# Side-chain changes in a minibinder against CsoR

The target was the copper-sensing transcriptional repressor CsoR.

Target sequence: MIGDQDSMAAVLNRLRRAQGQLAGVISMIEQGRDCKDVVTQLAAVSRALDRAGFKIVATGLRECALGATADGAPPLTEAELEKLFLALA

Starting binder: SEEELREAIEGTRRARSYIREGRLDDALEEIIGIMKTLIEIAAGSHPNIAWLISRGAKTLKKDPTEELMIKLVALLRKVSIFMIEEIREAAS

Folding the sequences together gives this model.
């Protein structure tokens, strides 16, 4: 799924949105905005990153089952995939 | 369903409380129950996620440490939120 153009586009769109939100958080801090507003927006960034992570891991499992990746790299083993899944905790 | 996912999130709060109270057997039972629920919900639409949760359950049963339980509670909460978001996106 990371090697699938639709899945890759979805991950990139989520990451780009999170990138913009993070830039917004940085700007808020530079402007001295209220702590509540900054933390609220930062929490939204964290959630966007989590969603992207789960999409990447789900794609990696499918590529492991199919035996190929988009960039020709070896697929993740089941143990490596489990370790990455747990890292998203 | 979304309601079941919200109940799973509430279950993660109970499991965290059990861990803090040192009631690791109760925490383990709660975590396994949450895993079964999430596997059932994810099996159709996110079979990769269902498989990963099932593998984590096997690891937990072999080595039910407090450290692993804390990690899985956090992870299962995030998965529940992720799946709620996926349901809402599919409905739009």
């Amino acid at each position: 799924m990371i090697g699938d153009q639709d899945s890759m586009a979805a991950v990139l769109n989520r990451l780009r949105r999170a990138q913009g939100q993070l830039a917004g958080v940085i700007s808020m801090i530079e402007q001295g905005r209220d702590c509540k507003d900054v933390v609220t927006q930062l929490a939204a960034v964290s959630r966007a990153l989590d969603r992207a992570g789960f999409k990447i891991v789900a794609t990696g499992l499918r590529e492991c089952a199919l035996g190929a990746t988009a960039d020709g790299a070896p697929p993740l083993t089941e143990a490596e995939l489990e370790k990455l899944f747990l890292a998203l905790a | 369903s979304e309601e079941e996912l919200r109940e799973a999130i509430e279950g993660t709060r109970r499991a965290r409380s059990y861990i803090r109270e040192g009631r690791l057997d109760d925490a383990l039972e709660e975590i396994i129950g949450i895993m079964k629920t999430l596997i059932e919900i994810a099996a159709g639409s996110h079979p990769n996620i269902a498989w990963l949760i099932s593998r984590g359950a096997k690891t937990l049963k072999k080595d039910p440490t407090e450290e692993l339980m804390i990690k899985l509670v956090a992870l299962l909460r995030k998965v529940s939120i992720f799946m709620i978001e996926e349901i809402r996106e599919a409905a739009s």

All structures and binding effects described here were computed, not measured.

## Leu52Arg and Lys71Phe

Leu52, in the binder's third helix, rested against target Leu81 and Phe85, while Lys71, in its fourth, touched target Leu86. Set against the starting design, this variant was predicted to bind far worse. It could not be placed reliably on the target, plausibly because arginine brought a charge into a nonpolar patch, though either change could have been responsible. The start remained the best design so far.

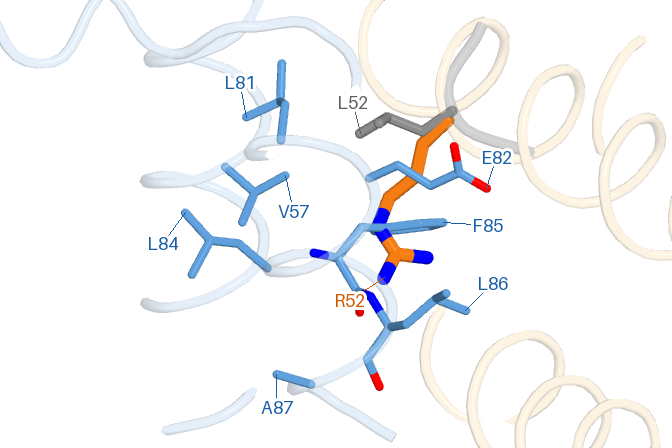
Leu52Arg laid onto the earlier pose, with the old side chain gray, the new one orange and target residues, including Leu81 and Phe85, blue. In every panel, a dashed line is a polar contact in that particular model; the discussion ignores those that don't recur across predictions.

## Lys71Leu

Binder Lys71, beside target Leu86, was changed alone. When evaluated, leucine hurt predicted binding and was dropped. It touched target Ala89 instead, while binder Leu52 lost target Leu81 and binder Glu85 lost target Arg51. The shorter, branched side chain may have shifted how the helices sat.

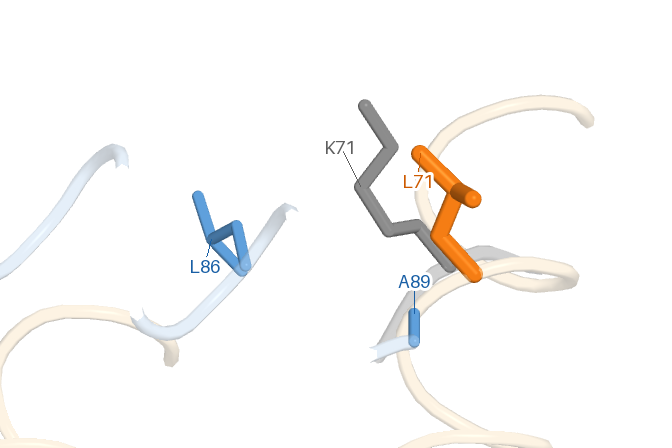
Lys71Leu with target Leu86 and Ala89.

## Trp51Met and Thr59Tyr

On the binder's third helix, Trp51 lay against target Glu78, and Thr59 hydrogen-bonded to target Glu82. The predicted call was reduced binding, so neither change was kept. Both new residues retained those partners, but other contacts shifted, and binder Ile53 lost target Phe85. Poorer nonpolar packing may have outweighed the contacts gained elsewhere.

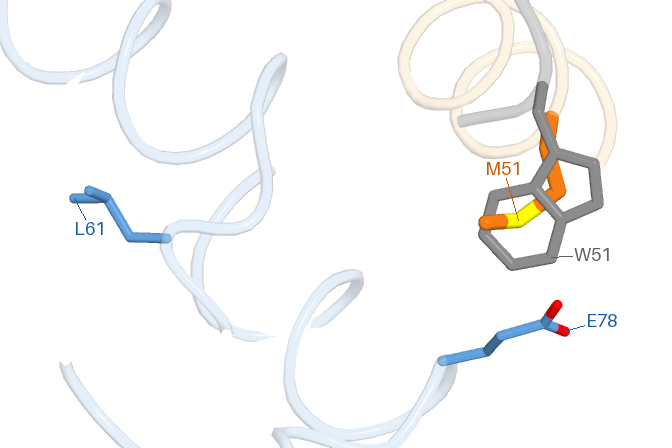
Trp51Met with target Leu61 and Glu78.

## Arg55Ile and Glu89Lys

Binder Arg55, on the third helix, formed salt bridges with target Glu78 and Glu82. Binder Glu89, on the fourth, did likewise with target Arg14 and Arg51. The changes were predicted to make the binder far inferior to the best design so far, and were discarded. No dependable complex emerged. Lysine facing two arginines suggested charge repulsion, although that change was not isolated.

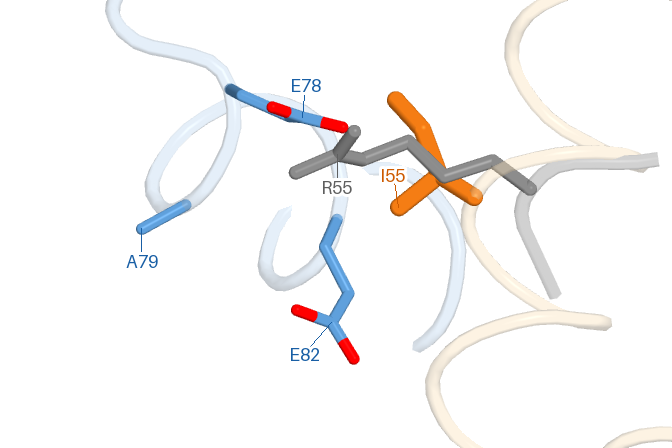
Arg55Ile with target Glu78 and Glu82.

## Ile53Thr and Lys78Val

Binder Ile53, on the third helix, touched target Phe85. Binder Lys78, on the fourth, lay along target Phe54, paired with target Asp50 and hydrogen-bonded to the backbone of target Leu88 and Ala89. The computed verdict was strongly unfavorable, and the pair was dropped. The binding position became uncertain, perhaps because valine could not replace lysine's polar bonds and threonine offered less nonpolar surface.

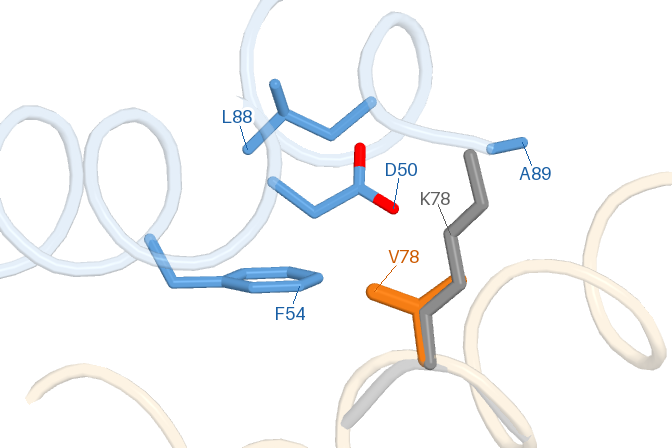
Lys78Val laid onto the earlier pose, with target Asp50, Phe54, Leu88 and Ala89.

## Lys71Tyr and Leu75Asn

Binder Lys71 touched target Leu86, and a turn further along, Leu75 nestled among target Phe54, Phe85, Leu86, Leu88 and Ala89. Compared with the best design so far, this variant had far weaker predicted binding and was set aside. No clear complex formed in the prediction. Burying a polar amide among nonpolar groups was probably costly, though the tyrosine may have contributed.

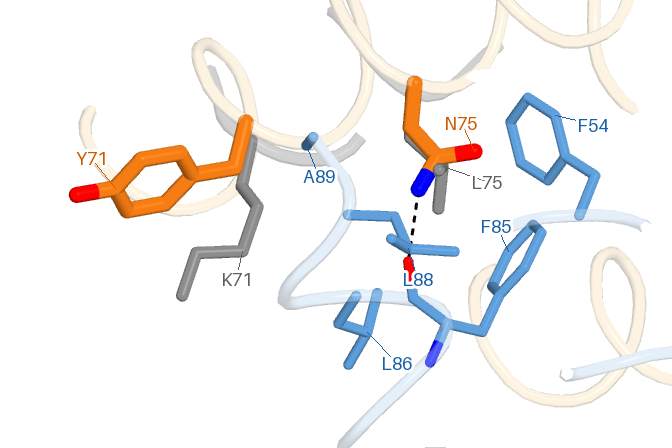
Leu75Asn and Lys71Tyr with target Phe54, Phe85 and Leu86.

## Ile53Phe and Thr59His

Binder Ile53 met target Phe85, and binder Thr59 bonded to target Glu82. On evaluation, the changes neither helped nor hurt predicted binding, and were not adopted. Phenylalanine kept the nonpolar contact and histidine the hydrogen bond, suggesting room for larger residues that did the same jobs.

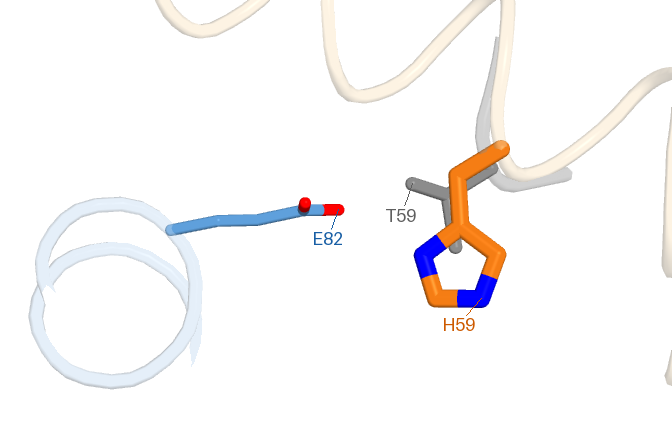
Thr59His with target Glu82.

## Lys78Met and Glu89Ile

Binder Lys78 paired with target Asp50, and binder Glu89 with target Arg14 and Arg51. The prediction was sharply reduced binding, and both changes were rejected. The binder found no convincing position. Methionine has much of lysine's reach, but neither replacement is charged, so lost salt bridges were a likely cause.

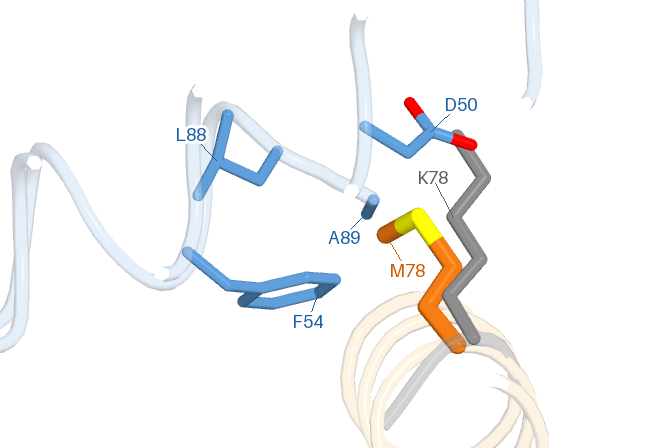
Lys78Met laid onto the earlier pose, with target Asp50 and Phe54.

## Arg55Lys and Ile81Tyr

Binder Arg55 bridged target Glu78 and Glu82, while Ile81, on the binder's fourth helix, only grazed target Arg47. The pair was expected to bind less well than the best design so far and was not kept. The new lysine reached only target Glu78, and the tyrosine made no lasting contact. This design alone could not separate their effects.

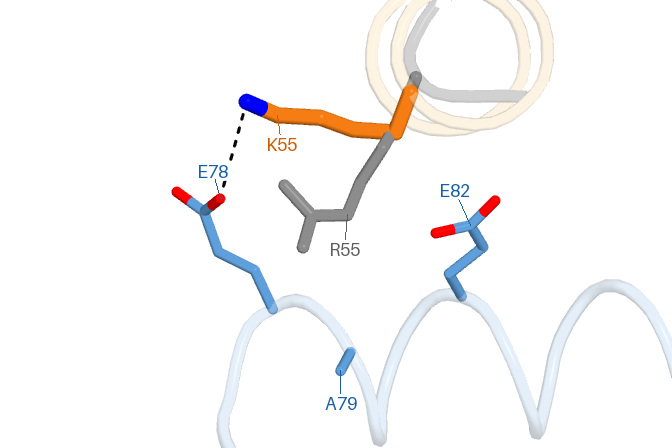
Arg55Lys with target Glu78 and Glu82.

## Lys78Val

Binder Lys78, which held target Asp50 and the backbone of target Leu88 and Ala89, was now replaced alone. The predicted verdict was heavily unfavorable, and valine was discarded. This change was enough to leave the complex unresolved, probably because a short, uncharged side chain could make none of those bonds.

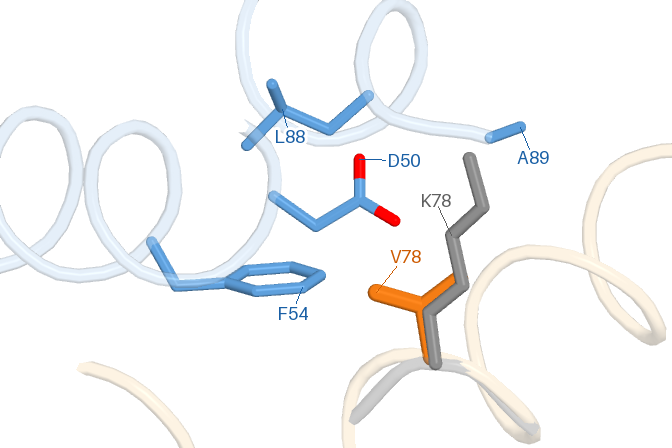
Lys78Val laid onto the earlier pose, near target Asp50, Leu88 and Ala89.

## Arg55Lys

Binder Arg55, partner to target Glu78 and Glu82, was also replaced alone. Set against the best design so far, the variant was indistinguishable in predicted binding, so arginine stayed. Lysine kept only the bridge to target Glu78, implying that the other was dispensable. The earlier loss therefore pointed to Ile81Tyr, alone or in combination.

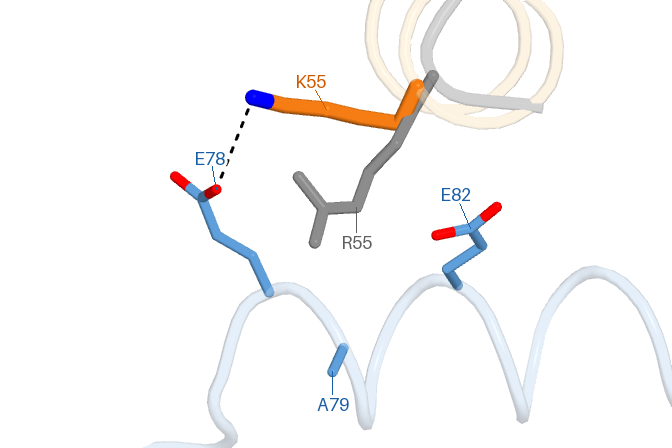
Arg55Lys with target Glu78, Ala79 and Glu82.

## Thr59Asn and Phe82Asp

Binder Thr59 bonded to target Glu82, and binder Phe82, on the fourth helix, leaned on target Arg51, Phe54 and Lys55. When evaluated, the changes greatly hurt predicted binding and were dropped. No trustworthy arrangement was found. Despite the positive charges nearby, aspartate probably could not replace the ring's broad packing surface, though its effect was not isolated.

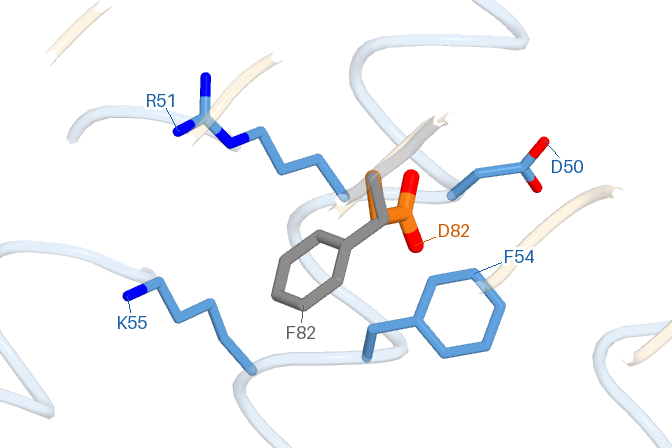
Phe82Asp laid onto the earlier pose, with target Arg51, Phe54 and Lys55.

## Arg55Leu and Leu75Phe

Binder Arg55 faced target Glu78 and Glu82, and binder Leu75 filled the patch around target Phe54 and Phe85. The predicted call was much weaker binding, and neither change survived. The binder's placement was unclear. The ring may have crowded the patch, and losing arginine's charge may have added to the cost.

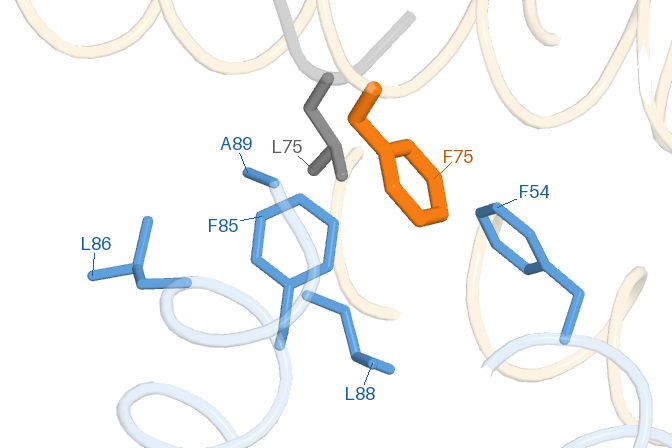
Leu75Phe with target Phe54, Phe85 and Leu88.

## Leu75Tyr

Only binder Leu75 changed, amid target Phe54, Phe85 and their nonpolar neighbors. Tyrosine was predicted to leave the binder far inferior to the best design so far, so leucine stayed. The complex could not be modelled with confidence. Together with the asparagine and phenylalanine designs, this suggested a site selective for both size and nonpolar character.

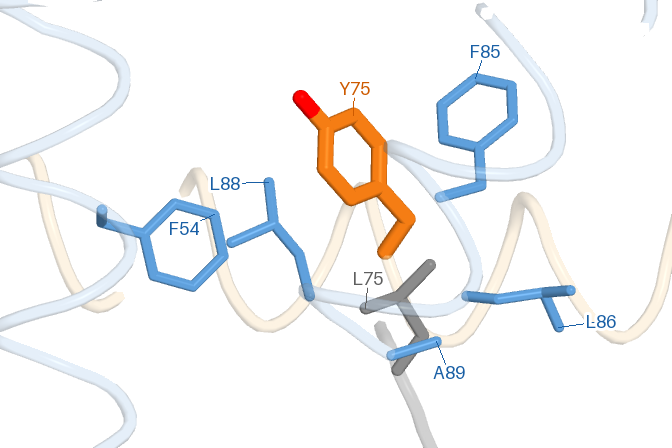
Leu75Tyr with target Phe54, Phe85 and Leu86.

## Trp51Lys

Binder Trp51 rested its uncharged ring against target Glu78. The computed verdict on lysine was favorable, making this the best design so far and the base for what followed. The lysine formed a salt bridge with target Glu78 and touched target Leu61, probably suiting both with its charged tip and hydrocarbon stem. Binder Leu52 also gained target Val57, although binder Asn48 lost its hydrogen bond to the backbone of target Ala58.

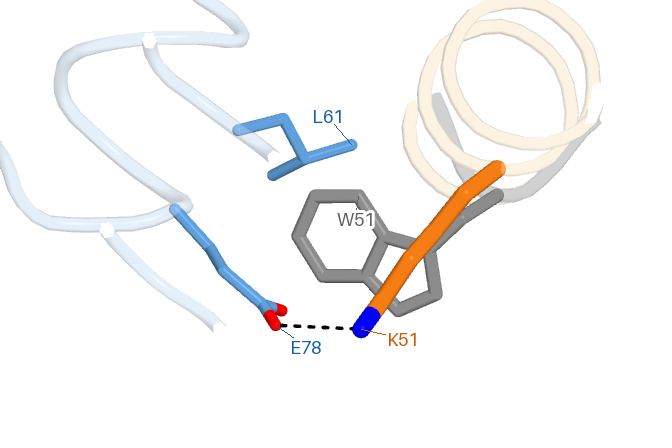
Trp51Lys with target Leu61 and Glu78.

## Thr59Asn and Glu89Tyr

In that design, binder Thr59 bonded to target Glu82, and binder Glu89 paired with target Arg51. Against the best design so far, the variant showed inferior predicted binding and was set aside. Asparagine preserved the hydrogen bond, whereas tyrosine found no steady partner, making the lost salt bridge a plausible but unproven cause.

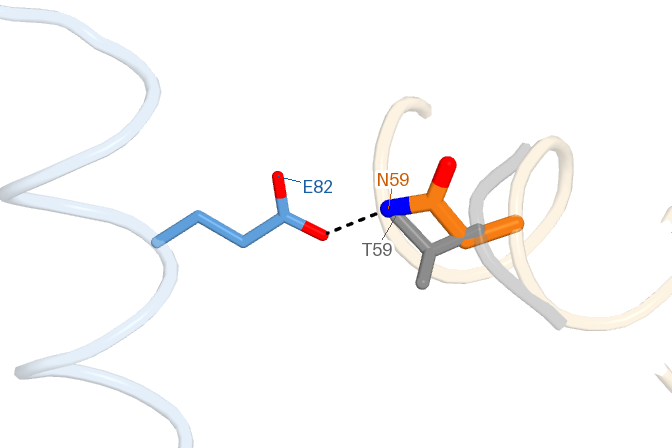
Thr59Asn with target Glu82.

## Asn48Met and Ala74Ile

Asn48, on the binder's third helix, touched target Ala58 and Leu61, while Ala74, on its fourth, had no consistent contact. On evaluation, the changes helped predicted binding, and both were carried forward. Methionine kept those neighbors and added target Arg62, and isoleucine reached target Ala89. Extra nonpolar packing from either or both probably explained the gain.

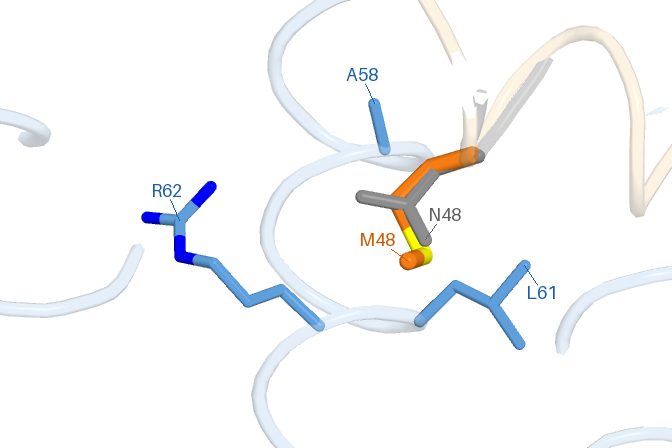
Asn48Met with target Ala58, Leu61 and Arg62.

## Ser54Ala and Gly56Val

On the binder's third helix, Ser54 made no regular contact and Gly56 merely brushed target Glu82. The predicted call was enhanced binding, and this became the best design so far. Alanine stayed off the interface, but valine met target Glu82, Phe85 and Leu86. Valine may have filled a gap and alanine may have steadied the helix, but neither was tried alone.

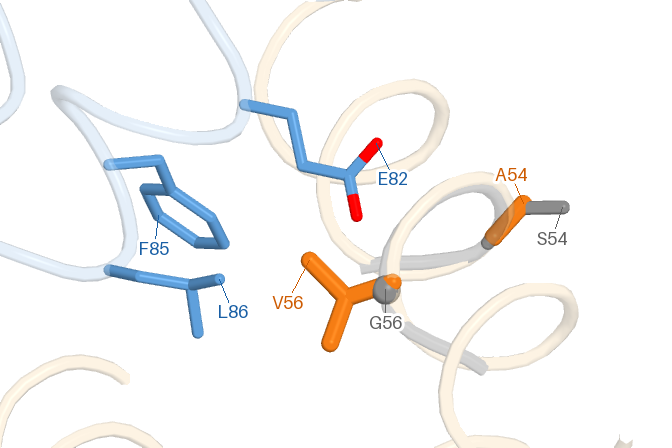
Gly56Val and Ser54Ala with target Glu82, Phe85 and Leu86.

## Lys51Tyr and Arg55Gln

Binder Lys51 touched target Leu61 and paired with target Glu78, while binder Arg55 bridged target Glu78 and Glu82. The changes left predicted binding on par with the best design so far and were not adopted. Tyrosine retained target Leu61 and hydrogen-bonded to target Glu78, while glutamine scarcely reached either glutamate. The tyrosine's contacts may have offset the lost salt bridges.

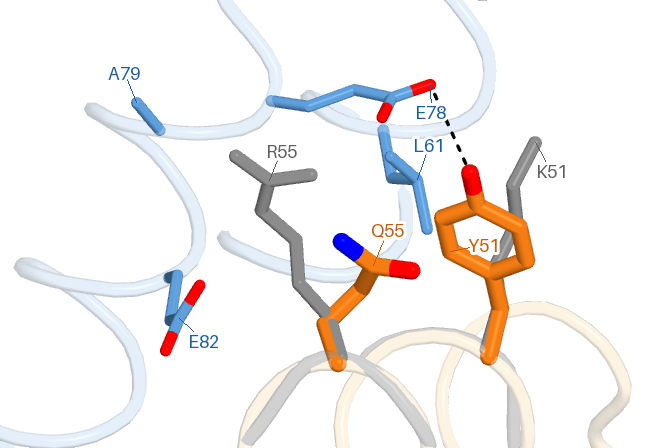
Arg55Gln and Lys51Tyr with target Leu61, Glu78 and Glu82.

## The final design

The best design overall combined Asn48Met, Trp51Lys, Ser54Ala, Gly56Val and Ala74Ile. It was predicted to bind far better than the start, with a confidently modelled interface.

Final binder: SEEELREAIEGTRRARSYIREGRLDDALEEIIGIMKTLIEIAAGSHPMIAKLIARVAKTLKKDPTEELMIKLVILLRKVSIFMIEEIREAAS

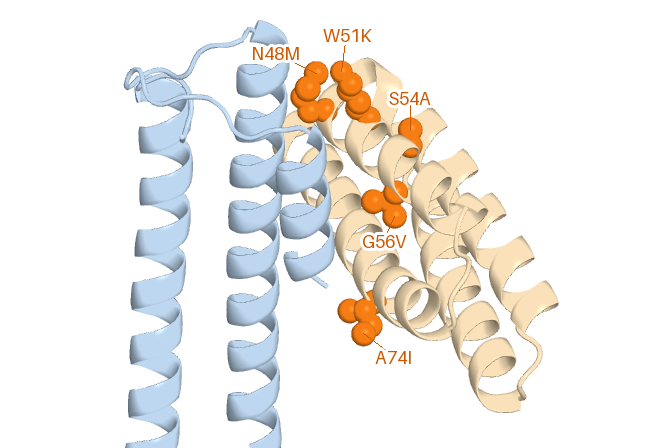
The final complex, with the target pale blue, the binder pale orange and the changed side chains as orange spheres.

## What CsoR wanted from a binder

The predictions favored a nonpolar center, with binder Leu52, Ile53, Leu75, Val79 and Phe82 covering the surface around target Phe54 and Phe85. Leucine suited binder position 75 best among the residues tried. Added nonpolar bulk at binder positions 48, 56 and 74 accompanied gains, though always in paired changes.

Around that center, the predictions favored complementary charges: binder Lys78 for target Asp50 and the nearby backbone, lysine over tryptophan at binder position 51 for target Glu78, and probably binder Glu89 for target Arg14 and Arg51. Binder position 55 tolerated lysine, or glutamine alongside Tyr51, and position 59 tolerated histidine alongside Phe53.

The clearest things to avoid were a short nonpolar residue at binder position 78 and tyrosine at 75. Paired changes also argued against a charge at binder position 52 or 82, asparagine or phenylalanine at 75, tyrosine at 81, and removing the acid at 89.